Scientist: The target is large ribosomal subunit protein uL29 from a Candidatus Woesearchaeota archaeon: MSRAMREIRSQSREELAKGLADLRKEMIKLGAERAKGAALKNPGEIARSRRAISRIMLALSEKEASAKHA

The starting nanobody, numbered sequentially rather than by an antibody scheme, is: QVQLVESGGGPVEAGGSLRLSCAASGRTAIIAYMAWFRQAPGKEREFLSVLFVLGSRTSIADSVKGRFTMSRDPAKITVYLQMNGLKPEDTAVYYCAATNNWEVEDVDDEEEYADWGQGTQVTVSS

Folding the sequences together gives this model.
Amino acid sequence: MSRAMREIRSQSREELAKGLADLRKEMIKLGAERAKGAALKNPGEIARSRRAISRIMLALSEKEASAKHA
Amino acid sequence: QVQLVESGGGPVEAGGSLRLSCAASGRTAIIAYMAWFRQAPGKEREFLSVLFVLGSRTSIADSVKGRFTMSRDPAKITVYLQMNGLKPEDTAVYYCAATNNWEVEDVDDEEEYADWGQGTQVTVSS
């Protein structure tokens, strides 16, 4: 399991939800900037951030599943 | 782009305490990790601590464990380094650093950090 997934799984539901909302908002801004031709300083930033979003969503889904089986 | 501004450095007597602050601005929502490093005159830059931005989980380098504590402001992207029991050997420029690489494995490697502050001087007199 990657460090990123370990760190994400260790966060509370509330922390993950806030981080997800913030990341999604920023990804919309980055997408709009790319559509206007702006160059990114850090290649792969969007791809890494998309993967982070996916991992946060997985962790939230796991916490939801655990709550239902209790 | 993330801009980092350190503050809180200065002269302090041995045994004293300081709290450093690092305020982040710009595209802060994509920051994955924030870290503190220091560099003493004539030495290589040294990792001190790292925080995963989505939470309060931190790691502290063994050399300062028990004396230094890293934390964050729950309302904003500002991290702190609380330094207690300061020694002359702690004299250095202290740097705040950030990475947006959510896949970094070696969080103590300075090359993984893309954004750096200008540093704040801490001088510990005996």
């Amino acid at each position: 399991m990657s460090r990123a997934m370990r760190e994400i799984r260790s966060q509370s539901r509330e922390e993950l939800a806030k981080g997800l909302a913030d990341l999604r908002k920023e990804m919309i801004k980055l997408g709009a900037e790319r559509a206007k031709g702006a160059a990114l300083k850090n290649p792969g930033e969007i791809a890494r951030s998309r993967r982070a979003i996916s991992r946060i969503m997985l962790a939230l889904s796991e916490k939801e599943a655990s709550a239902k089986h209790a | 782009q993330v801009q980092l501004v350190e503050s809180g450095g200065g002269p302090v007597e041995a045994g004293g305490s300081l709290r450093l602050s690092c305020a982040a601005s710009g595209r802060t929502a994509i920051i994955a990790y924030m870290a503190w490093f220091r560099q003493a005159p004539g030495k290589e830059r040294e990792f001190l601590s790292v925080l995963f931005v989505l939470g309060s989980r931190t790691s502290i380098a063994d050399s300062v464990k028990g004396r230094f504590t890293m934390s964050r402001d729950p309302a904003k992207i500002t991290v702190y380094l609380q330094m207690n029991g300061l020694k002359p050997e702690d004299t250095a420029v202290y740097y705040c650093a950030a990475t947006n690489n959510w896949e970094v494995e070696d969080v103590d490697d300075e090359e993984e950090y893309a954004d750096w502050g200008q540093g704040t001087q801490v001088t510990v007199s005996s």

Colleague: Every structure here, and every gain, loss or tie in binding, is computed rather than measured.

Scientist: Does changing the binder's glutamate 105 to tryptophan, in CDR3, retain, exceed or fall short of the starting design's binding?

Colleague: It is predicted to fall short. Neither design settles into a reliable position on the target, so contacts can't explain the drop. The starting design remains the parent.

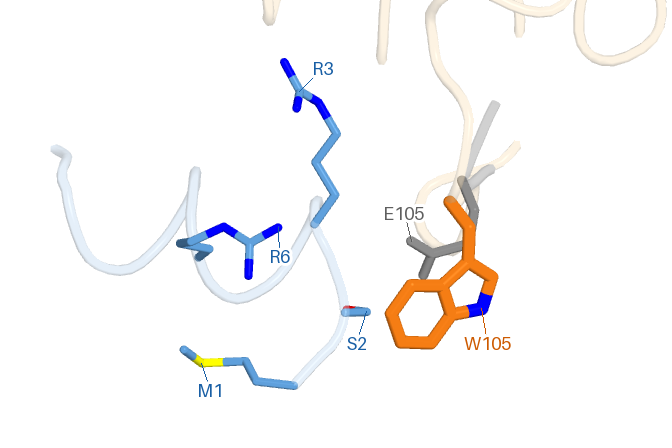
Glutamate 105 to tryptophan near the target's Met1, Ser2, Arg3 and Arg6, with the old side chain gray, the new one orange and target residues blue. Only one of the repeated predictions is pictured each time, with dashes for its possible hydrogen bonds; the text goes by what most predictions agree on, which may be fewer bonds.

Scientist: How would you rate asparagine 100 to threonine, also in CDR3?

Colleague: Beneficial, by the prediction. The binder now takes up a definite position, with Thr100 lying against the target's Glu45 and hydrogen bonding to it. Threonine's hydroxyl suits a carboxylate, and its branched shape may also steady the loop. This variant becomes the parent.

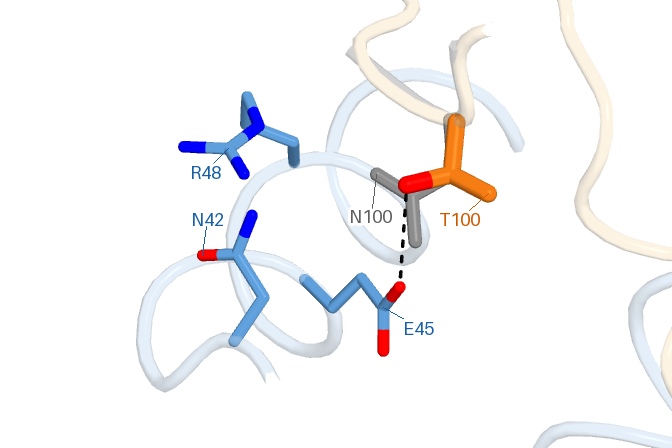
Asparagine 100 to threonine, with the target's Asn42, Glu45 and Arg48.

Scientist: What do arginine 57 to serine in CDR2 and glutamate 103 to aspartate in CDR3 do to binding?

Colleague: Nothing notable; predicted binding holds steady. Arg57 forms a salt bridge with the target's Glu7 and touches Ser10, whereas serine just hydrogen bonds to Glu7. The shorter Asp103 keeps glutamate's salt bridges to the target's Arg51 and Arg55, though with less packing, and the binder's Trp102 gains contact with target Ile8. Keeping the charge at 103 may be what makes that swap tolerable. The parent stays.

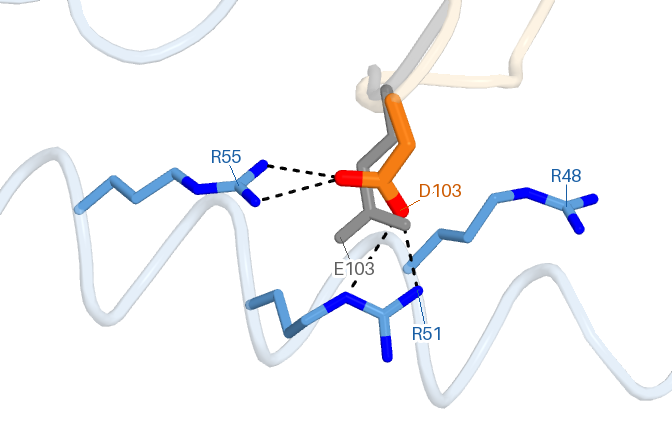
Glutamate 103 to aspartate, with the target's Arg48, Arg51 and Arg55.

Scientist: If we swap isoleucine 30 to leucine in CDR1 and arginine 57 to threonine, does the binder hold on any differently?

Colleague: Yes, it is expected to hold on better. Residue 30 stays against the target's Glu26 and Glu45 but trades Leu23 for the target's own Leu30. Thr57 has no lasting contact, so the salt bridge to Glu7 goes, as does a hydrogen bond from the binder's Gly55 backbone to target Gln11. Leucine may fit that helix face better, but neither substitution can be credited alone. Both carry forward.

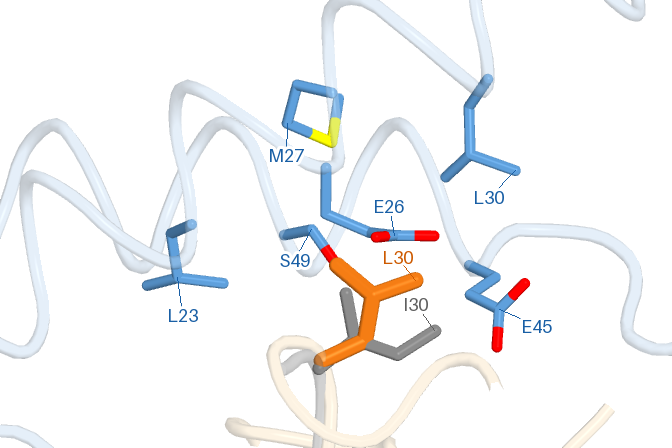
Isoleucine 30 to leucine, with the target's Leu23, Glu26, Met27, Leu30, Glu45 and Ser49.

Scientist: Is phenylalanine 52 to methionine, in CDR2, predicted to bind more strongly?

Colleague: No, it appears to bind more weakly. The ring rests against the target's Glu7, Ile8 and Gln11, while methionine reaches only Glu7. The binder's Tyr33 gains a hydrogen bond to Glu7, and its Leu54 settles against target Ile8 and Leu16, but these don't make up the loss. A broad, rigid ring probably covers this patch better than a flexible chain. Phe52 stays.

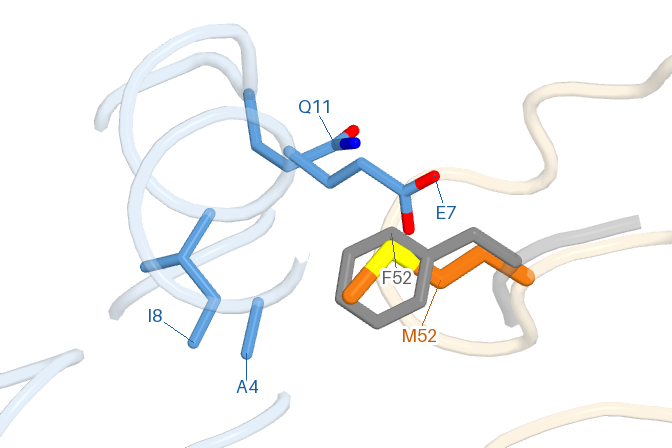
Phenylalanine 52 to methionine, with the target's Ala4, Glu7, Ile8 and Gln11.

Scientist: Take leucine 30 to alanine, tyrosine 33 to phenylalanine and glutamate 103 to leucine together. How do they compare with the parent?

Colleague: They fall far short in the prediction, which no longer places the binder reliably. Alanine has little to offer the target's Glu26, Leu30 and Glu45, and leucine at 103 can't form salt bridges with Arg51 and Arg55. The binder's Tyr33, in CDR1, only grazes target Arg3 and Glu7, so I suspect the other substitutions more, without being able to separate them. None is kept.

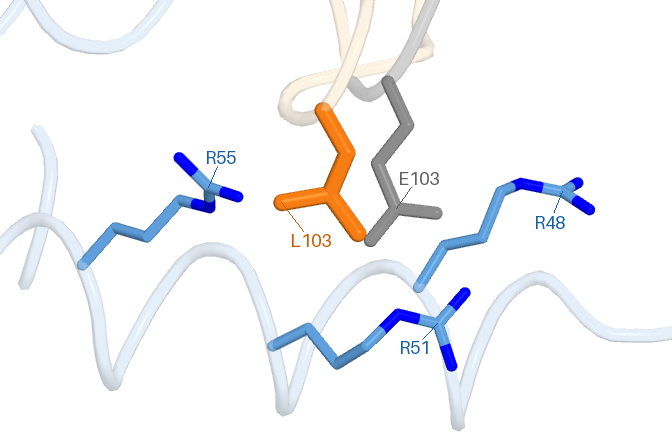
Glutamate 103 to leucine, with the target's Arg48, Arg51 and Arg55.

Scientist: Rate leucine 54 to serine with threonine 58 to tyrosine, both in CDR2.

Colleague: Very harmful, most likely; the computed binding mode becomes uncertain. In the parent, Leu54 brushes the target's Gln11, Glu15, Leu16, Gly19 and Ile56, and Thr58 leans on Glu7. Small, polar serine may leave that partly hydrophobic patch uncovered, or tyrosine may crowd Glu7. The parent is unchanged.

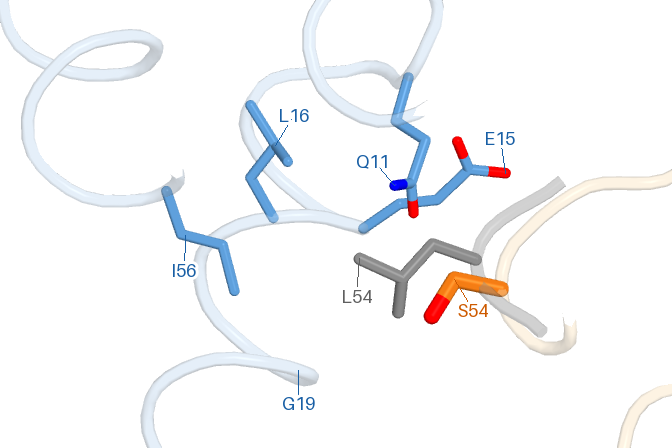
Leucine 54 to serine, with the target's Gln11, Glu15, Leu16, Gly19 and Ile56.

Scientist: What does leucine 30 to aspartate, with glutamate 105 to aspartate, do to binding?

Colleague: It greatly weakens predicted binding, leaving no dependable arrangement of the complex. Aspartate at 30 would put a negative charge beside the target's Glu26 and Glu45, which plausibly repel it. The binder's Glu105 hydrogen bonds to the backbone of target Arg3, and a shorter side chain might not reach. Both are dropped.

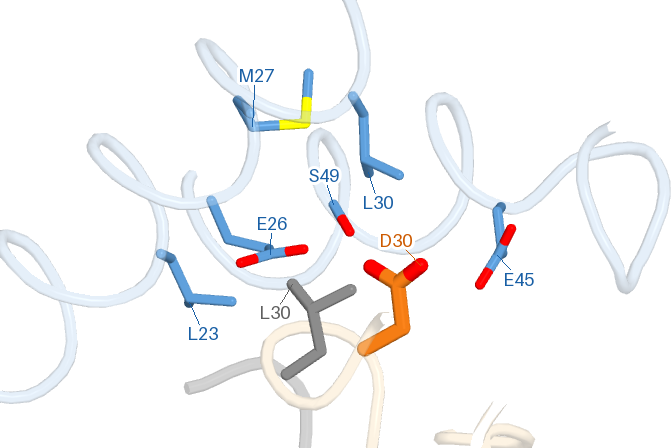
Leucine 30 to aspartate, with the target's Leu23, Glu26, Met27, Leu30, Glu45 and Ser49.

Scientist: With glycine 55 to leucine in CDR2 and tryptophan 102 to methionine in CDR3, does the binder's grip change?

Colleague: Yes, it is predicted to lose hold badly, and its placement becomes doubtful. Trp102 covers the target's Leu23 and Ala52, a nonpolar surface that methionine may fill poorly. Gly55 just skims target Gln11, and leucine could crowd the spot or strain the loop. Either could be responsible, and neither carries forward.

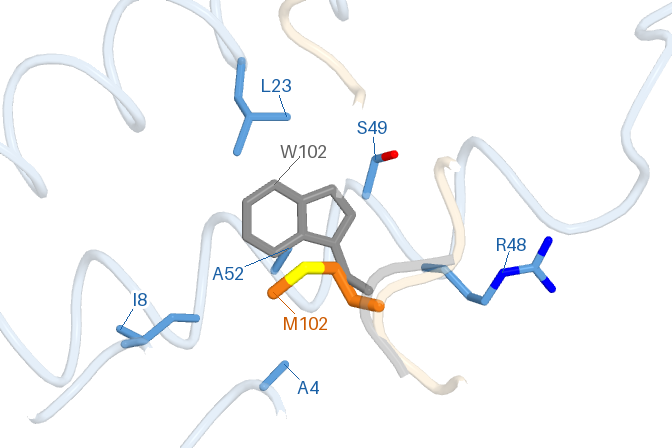
Tryptophan 102 to methionine, laid onto the parent's pose, with the target's Ala4, Ile8, Leu23, Arg48, Ser49 and Ala52.

Scientist: Next are valine 53 to threonine and leucine 54 to isoleucine in CDR2, plus aspartate 115 to proline in CDR3. Is that predicted to bind more strongly?

Colleague: Yes, it appears to. Where leucine makes only glancing contact, Ile54 sits firmly against the target's Gln11, Leu16, Gly19 and Ile56, and the binder's Thr57 gains a hydrogen bond to Gln11. Isoleucine's different branching may suit this patch. Positions 53 and 115 have no steady contact before or after, though they could help by shaping the loops. This is the new parent, with all three substitutions.

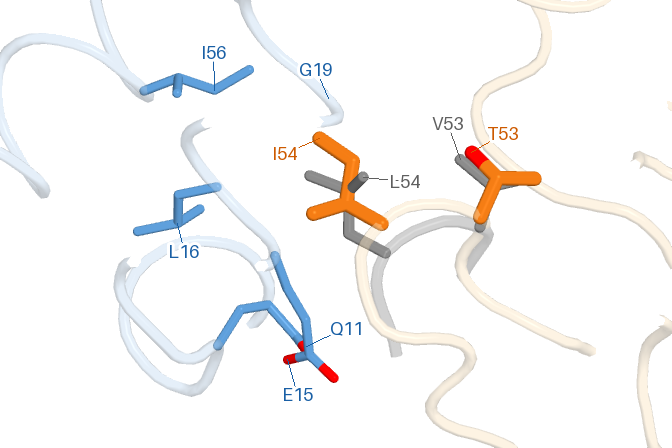
Leucine 54 to isoleucine and valine 53 to threonine, with the target's Gln11, Glu15, Leu16, Gly19 and Ile56.

Scientist: Does glycine 55 to threonine retain, exceed or fall short of that parent's binding?

Colleague: It is predicted to fall far short, with no trustworthy placement on the target. Gly55 only brushes the target's Gln11 and Glu15, so lost contacts explain little. Since the earlier variant with leucine here also fares badly, I infer that the loop needs glycine's backbone freedom or has no room for a bulky side chain. Glycine stays.

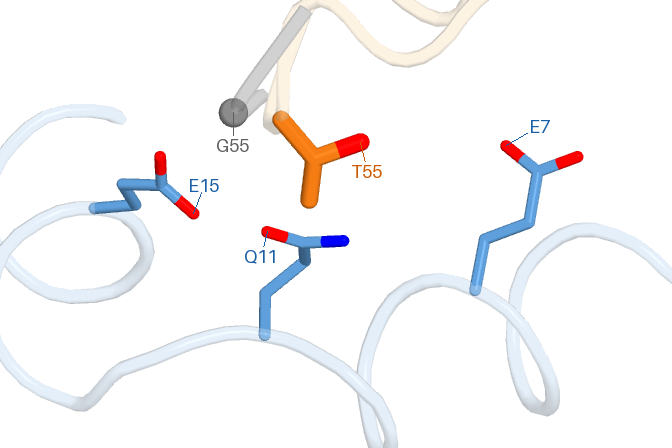
Glycine 55 to threonine, with the target's Glu7, Gln11 and Glu15.

Scientist: How do you rate serine 56 to glycine in CDR2 with valine 104 to alanine in CDR3?

Colleague: Neutral, going by the prediction. Neither residue at 56 holds onto the target, and both at 104 merely graze its Arg3, so trimming them removes little. The binder's Ile54 gains a backbone hydrogen bond to target Gln11, without a clear benefit. The parent stands.

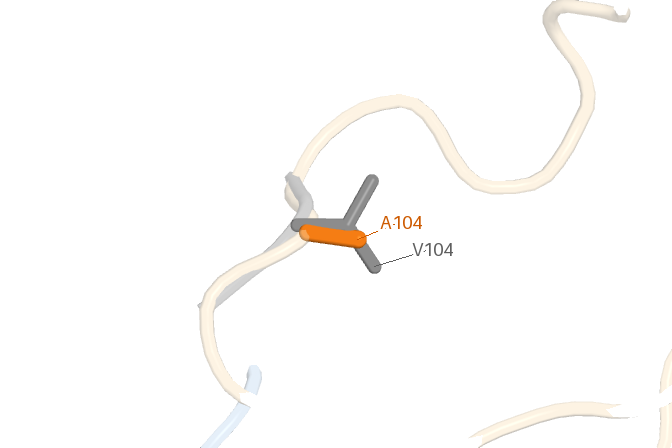
Valine 104 to alanine, with no target residue close enough to be drawn.

Scientist: What happens to binding with tyrosine 33 to glutamine, phenylalanine 52 to methionine and threonine 57 to methionine?

Colleague: It weakens sharply in the model, and the binder has no settled position. The substitutions remove Tyr33's ring from the target's Glu7, Phe52's ring from Glu7, Ile8 and Gln11, and the Thr57 hydroxyl that bonds to Gln11. Methionine at 52 is already unfavorable alone, and the others may add to the damage. All are left behind.

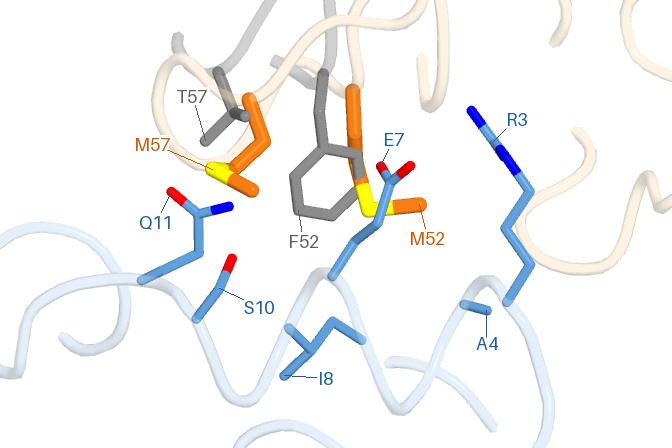
Phenylalanine 52 to methionine and threonine 57 to methionine, with the target's Arg3, Ala4, Glu7, Ile8, Ser10 and Gln11.

Scientist: If we swap arginine 27 to tyrosine in CDR1, leucine 30 to threonine, and asparagine 101 to histidine in CDR3, does it hold on differently?

Colleague: Yes, its predicted hold is far weaker. Tyr27 lies along the target's Glu26, Lys29 and Leu30 but lacks arginine's salt bridges to Glu26 and Glu33. Thr30 leaves target Glu26 and Leu30 to hydrogen bond with Glu45. His101 still touches target Arg48, without asparagine's hydrogen bond.

Elsewhere, the binder's Thr100 switches its hydrogen bonding from Glu45 to Arg48, Glu103 loses packing against Arg48 and Arg51, and Ile54 gains a backbone bond to target Gln11. The new bonds apparently can't replace the lost charge pairing and packing. The parent stays.

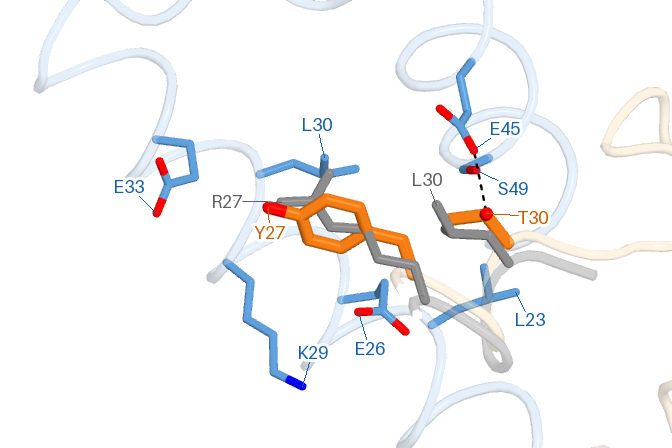
Arginine 27 to tyrosine and leucine 30 to threonine, with the target's Leu23, Glu26, Lys29, Leu30, Glu33, Glu45 and Ser49.

Scientist: Is isoleucine 31 to alanine in CDR1, with glutamate 111 to serine in CDR3, predicted to bind more strongly?

Colleague: No, it appears comparable. Neither position has a lasting contact with the target before or after, which probably explains the tolerance. The substitutions aren't adopted.

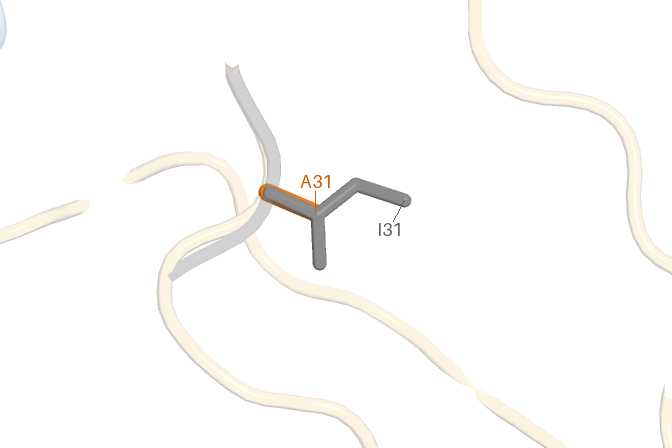
Isoleucine 31 to alanine, with no target residue near enough to be drawn.

Scientist: How do leucine 30 to threonine, phenylalanine 52 to tyrosine and threonine 57 to alanine measure up to the parent?

Colleague: Their predicted binding falls far short. Thr30 keeps the target's Glu26 but loses its Leu30, and Ala57 just skims Glu7 and Gln11, without threonine's hydrogen bond. Tyr52 preserves the ring's contacts. The binder's Tyr33 gains target Arg3, but Ile54 slips off target Gly19 and Thr100 loses its bond to Glu45. The loss seems spread across the loops, and the parent is kept.

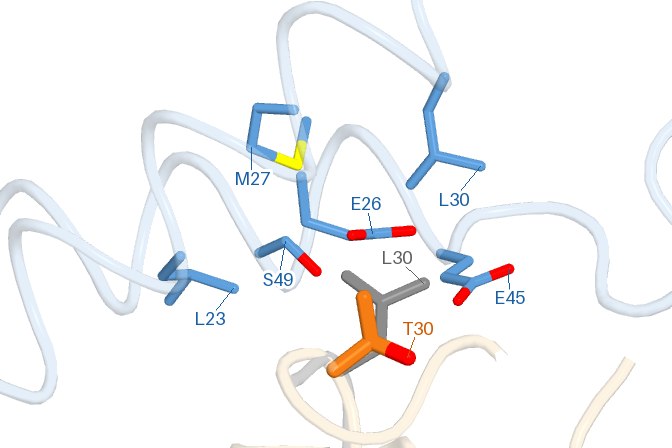
Leucine 30 to threonine, with the target's Leu23, Glu26, Met27, Leu30, Glu45 and Ser49.

Scientist: Which design comes out best overall?

Colleague: The current parent, which carries Leu30, Thr53, Ile54, Thr57, Thr100 and Pro115. It is predicted to bind far better than the start, with moderate confidence in the interface. Its sequence is: QVQLVESGGGPVEAGGSLRLSCAASGRTALIAYMAWFRQAPGKEREFLSVLFTIGSTTSIADSVKGRFTMSRDPAKITVYLQMNGLKPEDTAVYYCAATTNWEVEDVDDEEEYAPWGQGTQVTVSS

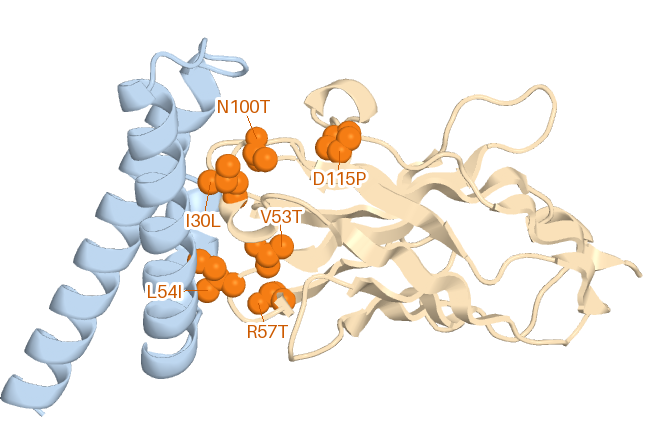
The whole final complex, with the target pale blue, the binder pale orange and side chains that differ from the start as orange spheres.

Scientist: So what does this target want from a binder?

Colleague: The predictions favor nonpolar contacts flanked by matching charges. That means leucine at binder position 30 against the target's Glu26 and Leu30, phenylalanine at 52 over Glu7, Ile8 and Gln11, isoleucine at 54 against Leu16 and Ile56, and tryptophan at 102 over Leu23 and Ala52. Arginine at 27 pairs with the target's Glu26 and Glu33, and an acid at 103 with its Arg51 and Arg55. The binder's Thr100, Asn101, Thr57 and Glu105 hydrogen bond to the target's Glu45, Arg48, Gln11 and Arg3 backbone, respectively.

The clearest evidence, from single substitutions, supports threonine at 100, phenylalanine over methionine at 52, and glycine at 55. Less certainly, since they come in combinations, the predictions argue against small or polar residues at 30 and 54, shrinking Trp102, and removing the charge at 27 or 103.